The target is an Smr/MutS family protein from Eubacteriales, possibly a single domain of it. Its binding site consists mostly of loops, including the tail of the sequence, plus a short stretch of strand.

Target sequence: MELDLHGKNLFQARTAVMSALARATAADYRLRIIHGHKQGSAIRDMVRSEFKNHPRVIRMESSPNPGQTIFVLREYA

Starting antibody Fv: VH: EVQLLESGGGLVQPGGSLRLSCAASGLTLSNYGITWVRQAPGKGLEWVSGIAPGGDRTYYADSVKGRFTISRDNSKNTLYLQMNSLRAEDTAVYYCAKTPHPDDKRSYWGQGTLVTVSS VL: DIQMTQSPSSLSASVGDRVTITCRSSQGVNDAVAWYQQKPEKAPQSLIYAADKLQSGVPSRFSGSGSGTDFTLTISNLQPEDFATYYCQQDLKPPKTFGGGTKVEIK

Co-folded model of the target and the binder:
Amino acid sequence: MELDLHGKNLFQARTAVMSALARATAADYRLRIIHGHKQGSAIRDMVRSEFKNHPRVIRMESSPNPGQTIFVLREYA
Amino acid sequence: EVQLLESGGGLVQPGGSLRLSCAASGLTLSNYGITWVRQAPGKGLEWVSGIAPGGDRTYYADSVKGRFTISRDNSKNTLYLQMNSLRAEDTAVYYCAKTPHPDDKRSYWGQGTLVTVSS
Amino acid sequence: DIQMTQSPSSLSASVGDRVTITCRSSQGVNDAVAWYQQKPEKAPQSLIYAADKLQSGVPSRFSGSGSGTDFTLTISNLQPEDFATYYCQQDLKPPKTFGGGTKVEIK
Repeated sequence: MELDLHGKNLFQARTAVMSALARATAADYRLRIIHGHKQGSAIRDMVRSEFKNHPRVIRMESSPNPGQTIFVLREYA
Repeated sequence: EVQLLESGGGLVQPGGSLRLSCAASGLTLSNYGITWVRQAPGKGLEWVSGIAPGGDRTYYADSVKGRFTISRDNSKNTLYLQMNSLRAEDTAVYYCAKTPHPDDKRSYWGQGTLVTVSS
Repeated sequence: DIQMTQSPSSLSASVGDRVTITCRSSQGVNDAVAWYQQKPEKAPQSLIYAADKLQSGVPSRFSGSGSGTDFTLTISNLQPEDFATYYCQQDLKPPKTFGGGTKVEIK
């Protein structure tokens, strides 16, 4: 599952992340969030801080792309 | 056709060690989550240990942490369970199983190998 | 850890019956629940994945339902080969615990 947050303000981005997490199923092992850095780091920092303890987010994985954050929703093993 | 074949079971005294093997054919083990599941005689299924695709994460039930080690040899397409400090309550049939994955949703189980821990 | 509470532990039924087995998780597991059938001295076999999806080759008289914490396996028109023990498992995150099992016996 991918979610592109480019062009959204913080409220729109937060709402989009909440909606994606609500729609996720057992087929969705990862949610790849594309937030970029055009508006500074505000969207990235919101994503990483406000969803860290969300019930559907088991953990966050490192991405080599600084414009992306990966939520782990289900473990393979 | 996918096959998983466990081996290495047998009779061992308490405090002893065994290494179980799970040889795979028809699939590449490193692409999938693989687990060990055990079943004591007359009892239900108990999840024991798991290893993630690529091997970067391993997991253990509390009952076996510190005593059992899951590993994989990709060149032999084989999963291992090293069992140390064995106890009578570890007596069970041990199965290896491939977990569902987005690329292959089927679960495959081996036939099991019996481990008996007895004086 | 997520506990899986399965009920009943056993039931007696006749060929042609509809039987229902339930499984409750101690935490939400979305639809990440699998069901297995095990016959004596055999390895478990997969029936259902993702709460309600049949594995390939499983007869349509088997069905699964549920989401969140409450899950059900239903066998309609029970056949002689369906007398076995059934297990649920949460498949969300390790430890990927099993229910205690339900033995379905001939009446």

Antibody residues carry H: or L: for the heavy or light chain, and target residues have no prefix. Numbering is sequential along each chain. The site includes T25 to A27, Y29, R56, I58, R59 and the tail from L73 to A77. All structures and outcomes here are computed, so experiments could tell a different story. Each trial modifies the current lead, initially the starting design.

What happens with H:T35A, H:G50D and L:A50V? Together they are predicted to impair binding severely. Both heavy-chain positions originally graze A77, while L:A50 grazes A26. The variant has no reliable pose, but aspartate and valine may crowd spots suited to small residues.

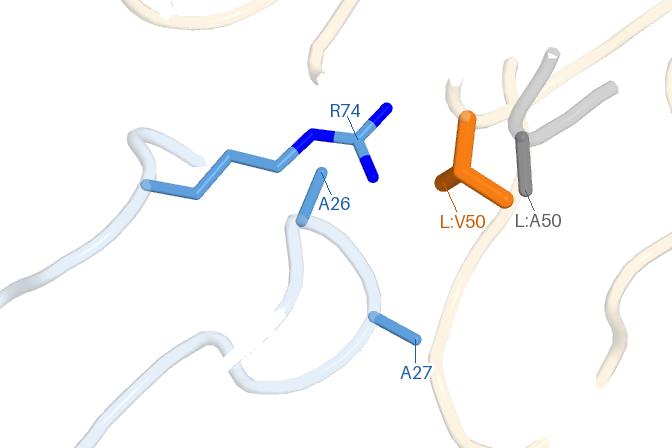
L:A50V is shown with the old side chain gray, the new one orange, and target A26, A27 and R74 blue. Dashes in these pictures mark polar contacts in a single prediction; the text counts only contacts that most of the models share.

How do H:A52V, H:R57H and L:K93Q fare? They are predicted to impair binding. H:H57 replaces a like-charge encounter with R59 by a hydrogen bond, and H:V52 meets E75, while L:Q93 keeps I58 but leaves E75. Despite some new contacts elsewhere, H:P100 loses its backbone hydrogen bond to Y29 and L:D31 stops packing against T25 and A26. Those losses may outweigh the gains.

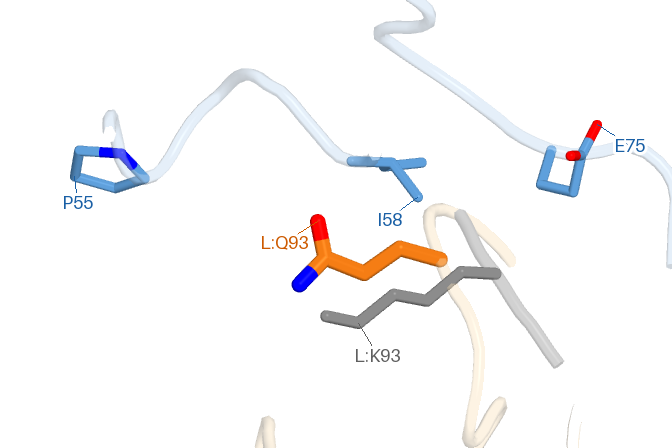
L:K93Q appears with target P55, I58 and E75.

What about H:G33Y, H:A52F, H:P53M and H:H101W? Predicted binding is greatly impaired. In the current lead, H:P53 and H:H101 rest against Y76, with the two small residues at the edge of the tail. Enlarging all four could leave the tail too little room, though the new arrangement is uncertain.

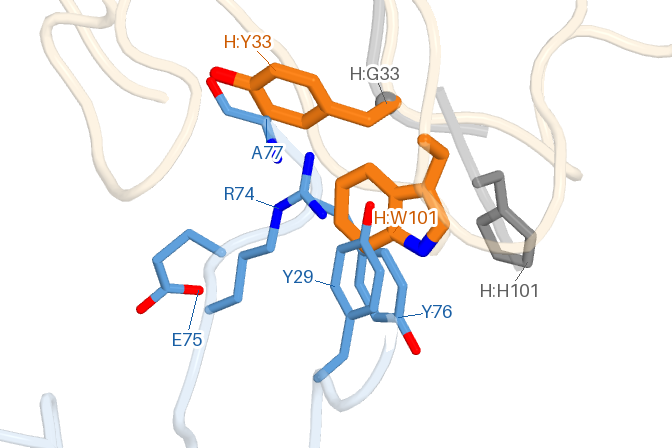
H:H101W and H:G33Y are overlaid on the earlier pose near target Y29, Y76 and A77.

What follows from H:G50N, H:I51L, H:R57L and L:D31N? This trial is predicted to impair binding sharply. Leucine removes the positive charge beside R59, but the set also alters two neighbours of A77 and the aspartate that hydrogen-bonds to the A26 backbone. Without a dependable pose, the cause stays open.

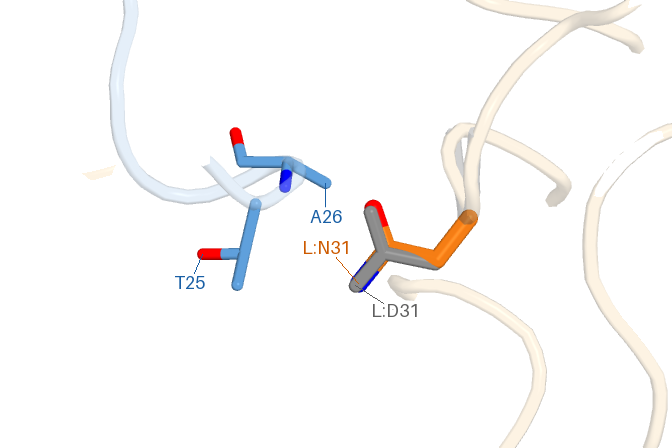
L:D31N is overlaid on the earlier pose beside target T25 and A26.

How does the design respond to H:A52I, H:P102V, L:D31N and L:P94M? A large impairment of binding is predicted. Beforehand, H:P102 lies against Y29 and Y76, and L:P94 against E75 and A77. Proline restricts the backbone, so replacing both may loosen the two CDR3 loops.

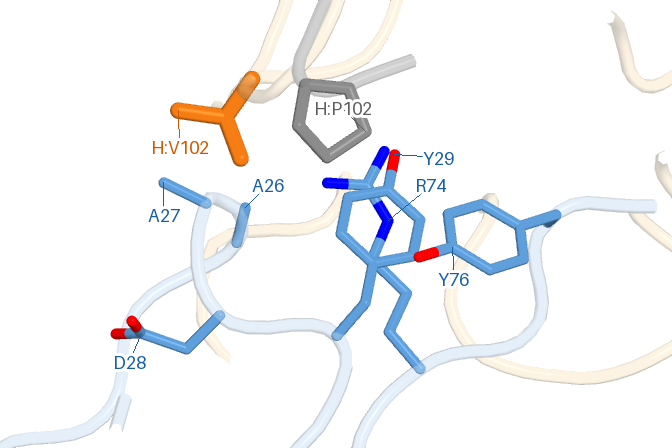
H:P102V is laid onto the earlier pose, with target residues including Y29 and Y76.

What do H:G33A, H:H101T, L:P94T and L:K96Y do? They are expected to impair binding badly. The set removes the histidine ring on Y76 and the lysine that hydrogen-bonds to the E75 and Y76 backbone. Several holds on the tail change at once, and their replacements cannot be placed reliably.

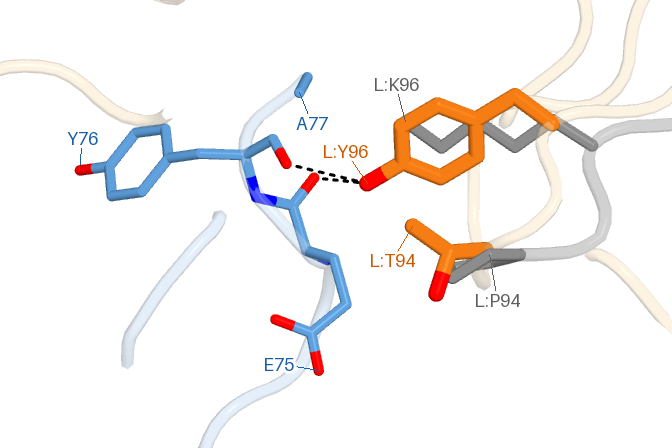
L:K96Y and L:P94T appear with target E75, Y76 and A77.

Where do H:I51F, H:R57Q and L:D91E take the design? The prediction is impaired binding. L:D91, in the light CDR3, grips R74 through a salt bridge and a backbone hydrogen bond. Glutamate keeps the charge, but its extra length may misplace it. The pose is uncertain, and either heavy-chain substitution could also be responsible.

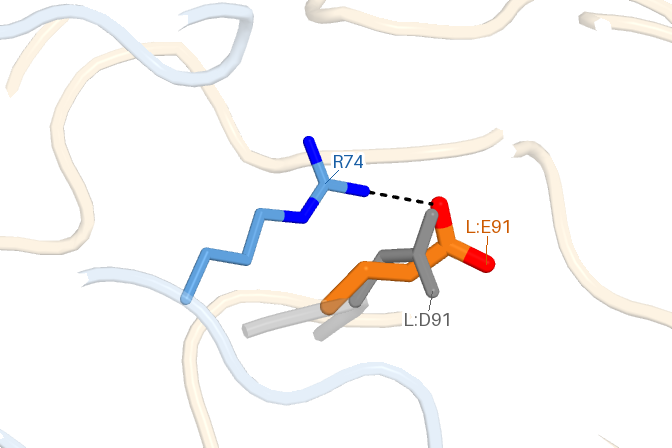
L:D91E is shown with target R74.

What comes of H:P53I, H:P100G, H:P102T and L:D91G? Modelled binding is heavily impaired. Three prolines that contact Y29 or Y76 disappear, along with the charge that pairs with R74. The loops plausibly become more flexible just as they lose an anchor.

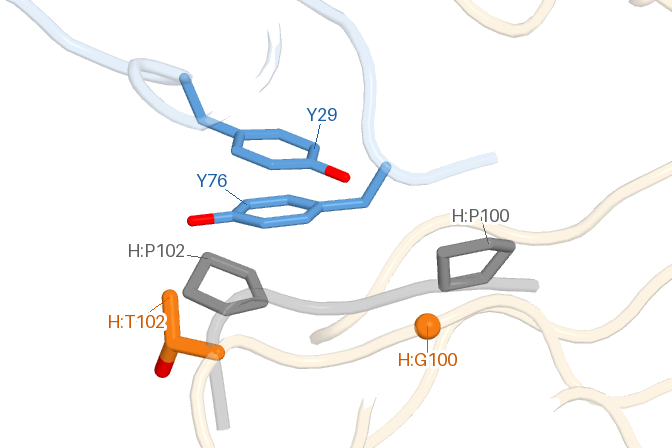
H:P102T and H:P100G are overlaid on the earlier pose beside target Y29 and Y76.

And H:A52V, H:P102F, L:L92R and L:P94W? These are predicted to impair binding strongly. L:L92 originally leans on R74, so an arginine there could repel it. The large rings replacing prolines may also crowd the tail, although no trustworthy pose confirms this.

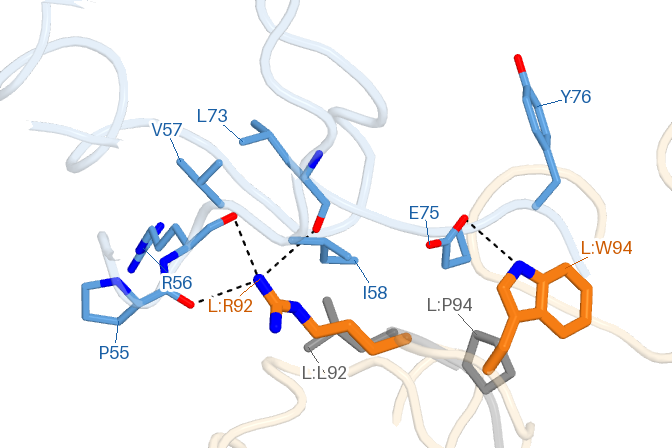
L:L92R and L:P94W appear among target residues including R56, I58 and E75.

What is the effect of H:G50N, H:P100Y, H:P102T and L:K96Y? The combination is predicted to impair binding. It replaces both heavy CDR3 prolines at Y29 and the lysine that bonds to the tail. A change in loop shape is one possible cause, but the new contacts are unresolved.

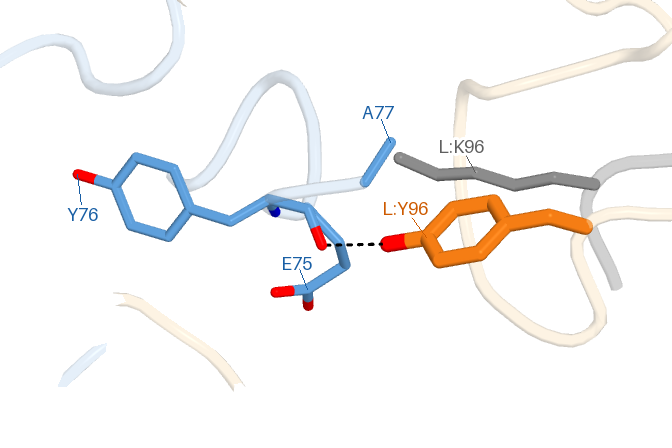
L:K96Y is shown beside target E75, Y76 and A77.

How do H:G50D, L:N30F and L:D91G compare with the current lead? They severely impair predicted binding. Phenylalanine cannot make the kind of side-chain hydrogen bond that L:N30 offers R56, and glycine cannot form a salt bridge with R74. Two target arginines therefore probably lose polar partners.

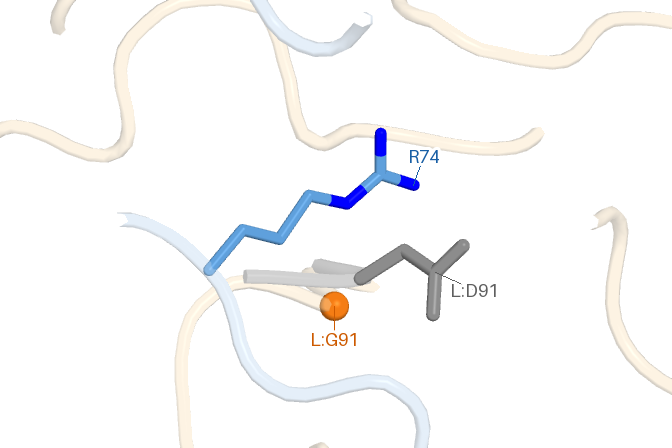
L:D91G is laid onto the earlier pose next to target R74.

What changes with H:T99V, H:K105L, L:V29I and L:K96H? Binding is predicted to be impaired. Valine lacks the hydroxyl with which H:T99 bonds to the Y76 backbone, and histidine has less reach than L:K96. The other two positions start without steady target contacts, and the uncertain pose leaves their effects unknown.

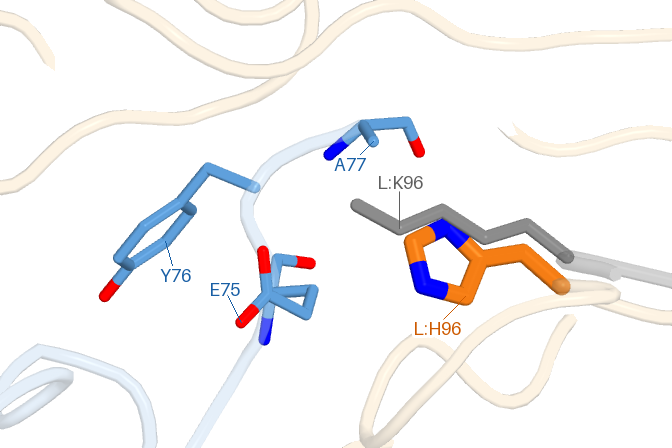
L:K96H appears with target E75, Y76 and A77.

What if the substitutions are H:I51V, L:A32G and L:D91G? Computed binding is greatly impaired. L:A32 and L:D91 both sit against R74 in the current lead. Two glycines would strip away packing surface and the complementary charge, which may explain the result.

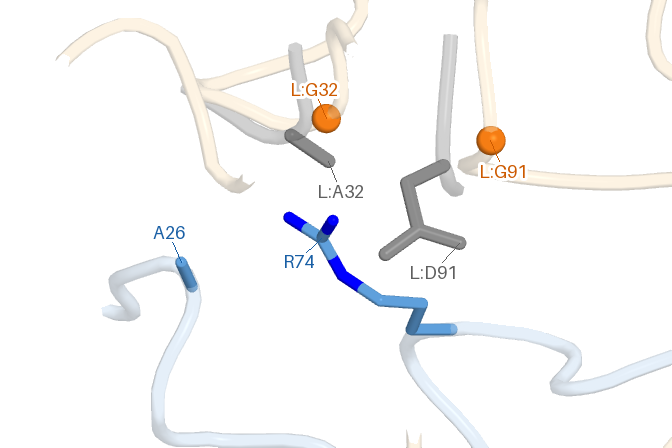
L:D91G and L:A32G are shown with target A26 and R74.

How about H:K105L, L:Q55E and L:K96F? This set is predicted to improve binding, and all three substitutions enter the current lead. H:L105 packs against A26 and A27, where lysine had no lasting contact. L:F96 trades hydrogen bonds to the tail's backbone for packing against Y76, while keeping contact with A77. L:E55 makes no steady contact. Elsewhere, H:H101 gains a backbone hydrogen bond to Y29, and L:D31 leaves T25.

Nonpolar side chains plausibly suit these alanines and the tyrosine ring. Still, no substitution earns sole credit, since H:K105L and the similar aromatic substitution L:K96Y both appear in earlier losing sets.

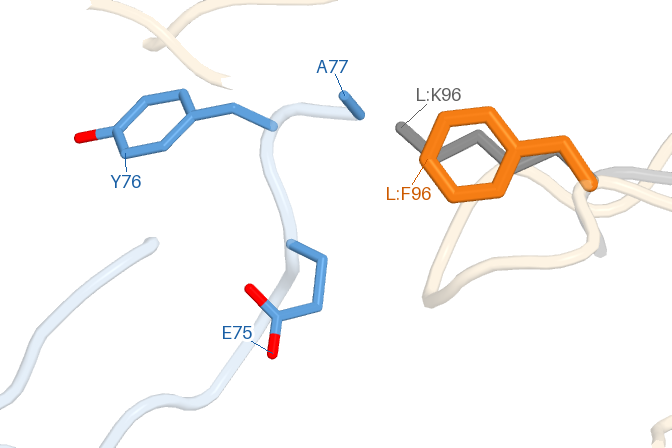
L:K96F is shown beside target E75, Y76 and A77.

What do H:G55D, H:D56S, H:Y59K and H:T99A bring? Predicted binding improves, and all four are carried forward. H:A99 gives up the hydrogen bond to Y76, H:K59 only brushes A77 where tyrosine packed, and H:D55 and H:S56 have no steady target partners. H:R57 stops packing against the like-charged R59, while L:A32 settles against R74, as at the start. Reduced repulsion might help, but the contacts do not clearly explain the gain.

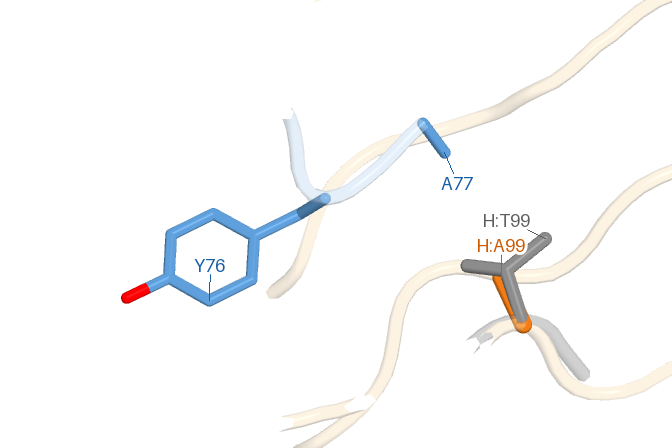
H:T99A appears with target Y76 and A77.

What results from H:A52L, H:K59R, H:P102A and H:L105G? They are predicted to impair binding greatly, so the current lead stands. Two side chains near A77 grow, while the proline on Y29 and Y76 and the leucine on A26 and A27 are cut back. Lost packing is a plausible cause, though the variant cannot be positioned with confidence.

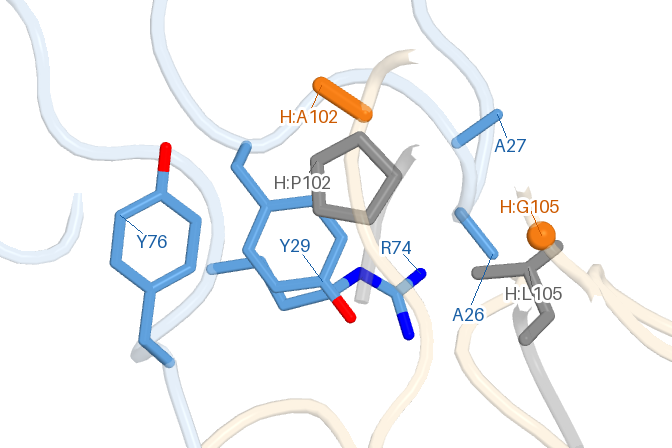
H:P102A and H:L105G are shown with target A26, A27, Y29 and Y76.

The best design overall carries H:G55D, H:D56S, H:Y59K, H:T99A, H:K105L, L:Q55E and L:K96F. It is predicted to bind far better than the starting design, with moderate confidence in its modelled interface.

Final sequence: VH: EVQLLESGGGLVQPGGSLRLSCAASGLTLSNYGITWVRQAPGKGLEWVSGIAPGDSRTKYADSVKGRFTISRDNSKNTLYLQMNSLRAEDTAVYYCAKAPHPDDLRSYWGQGTLVTVSS VL: DIQMTQSPSSLSASVGDRVTITCRSSQGVNDAVAWYQQKPEKAPQSLIYAADKLESGVPSRFSGSGSGTDFTLTISNLQPEDFATYYCQQDLKPPFTFGGGTKVEIK

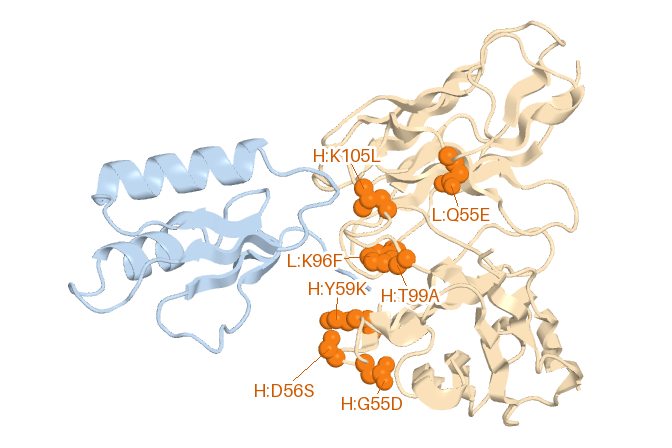
The whole final complex shows the target in pale blue, the antibody in pale orange and the substituted side chains as orange spheres.

Against this target, the predictions favor a binder that surrounds the tail and the nearby loop with well-fitted, largely nonpolar side chains. Rings at H:P53, H:H101, H:P102 and L:F96 meet Y76, the heavy CDR3 backbone bonds to Y29, and the aliphatic H:L105 covers A26 and A27. R74 appears to want the short acidic L:D91, flanked by L:A32 and L:L92, while L:P94 supports E75 and A77.

The predictions disfavor sets that enlarge H:G33, H:G50 or H:A52 near A77, replace the interface prolines, or alter L:D91. Because every trial changes several residues, these preferences are patterns across combinations, and no single position is tested alone.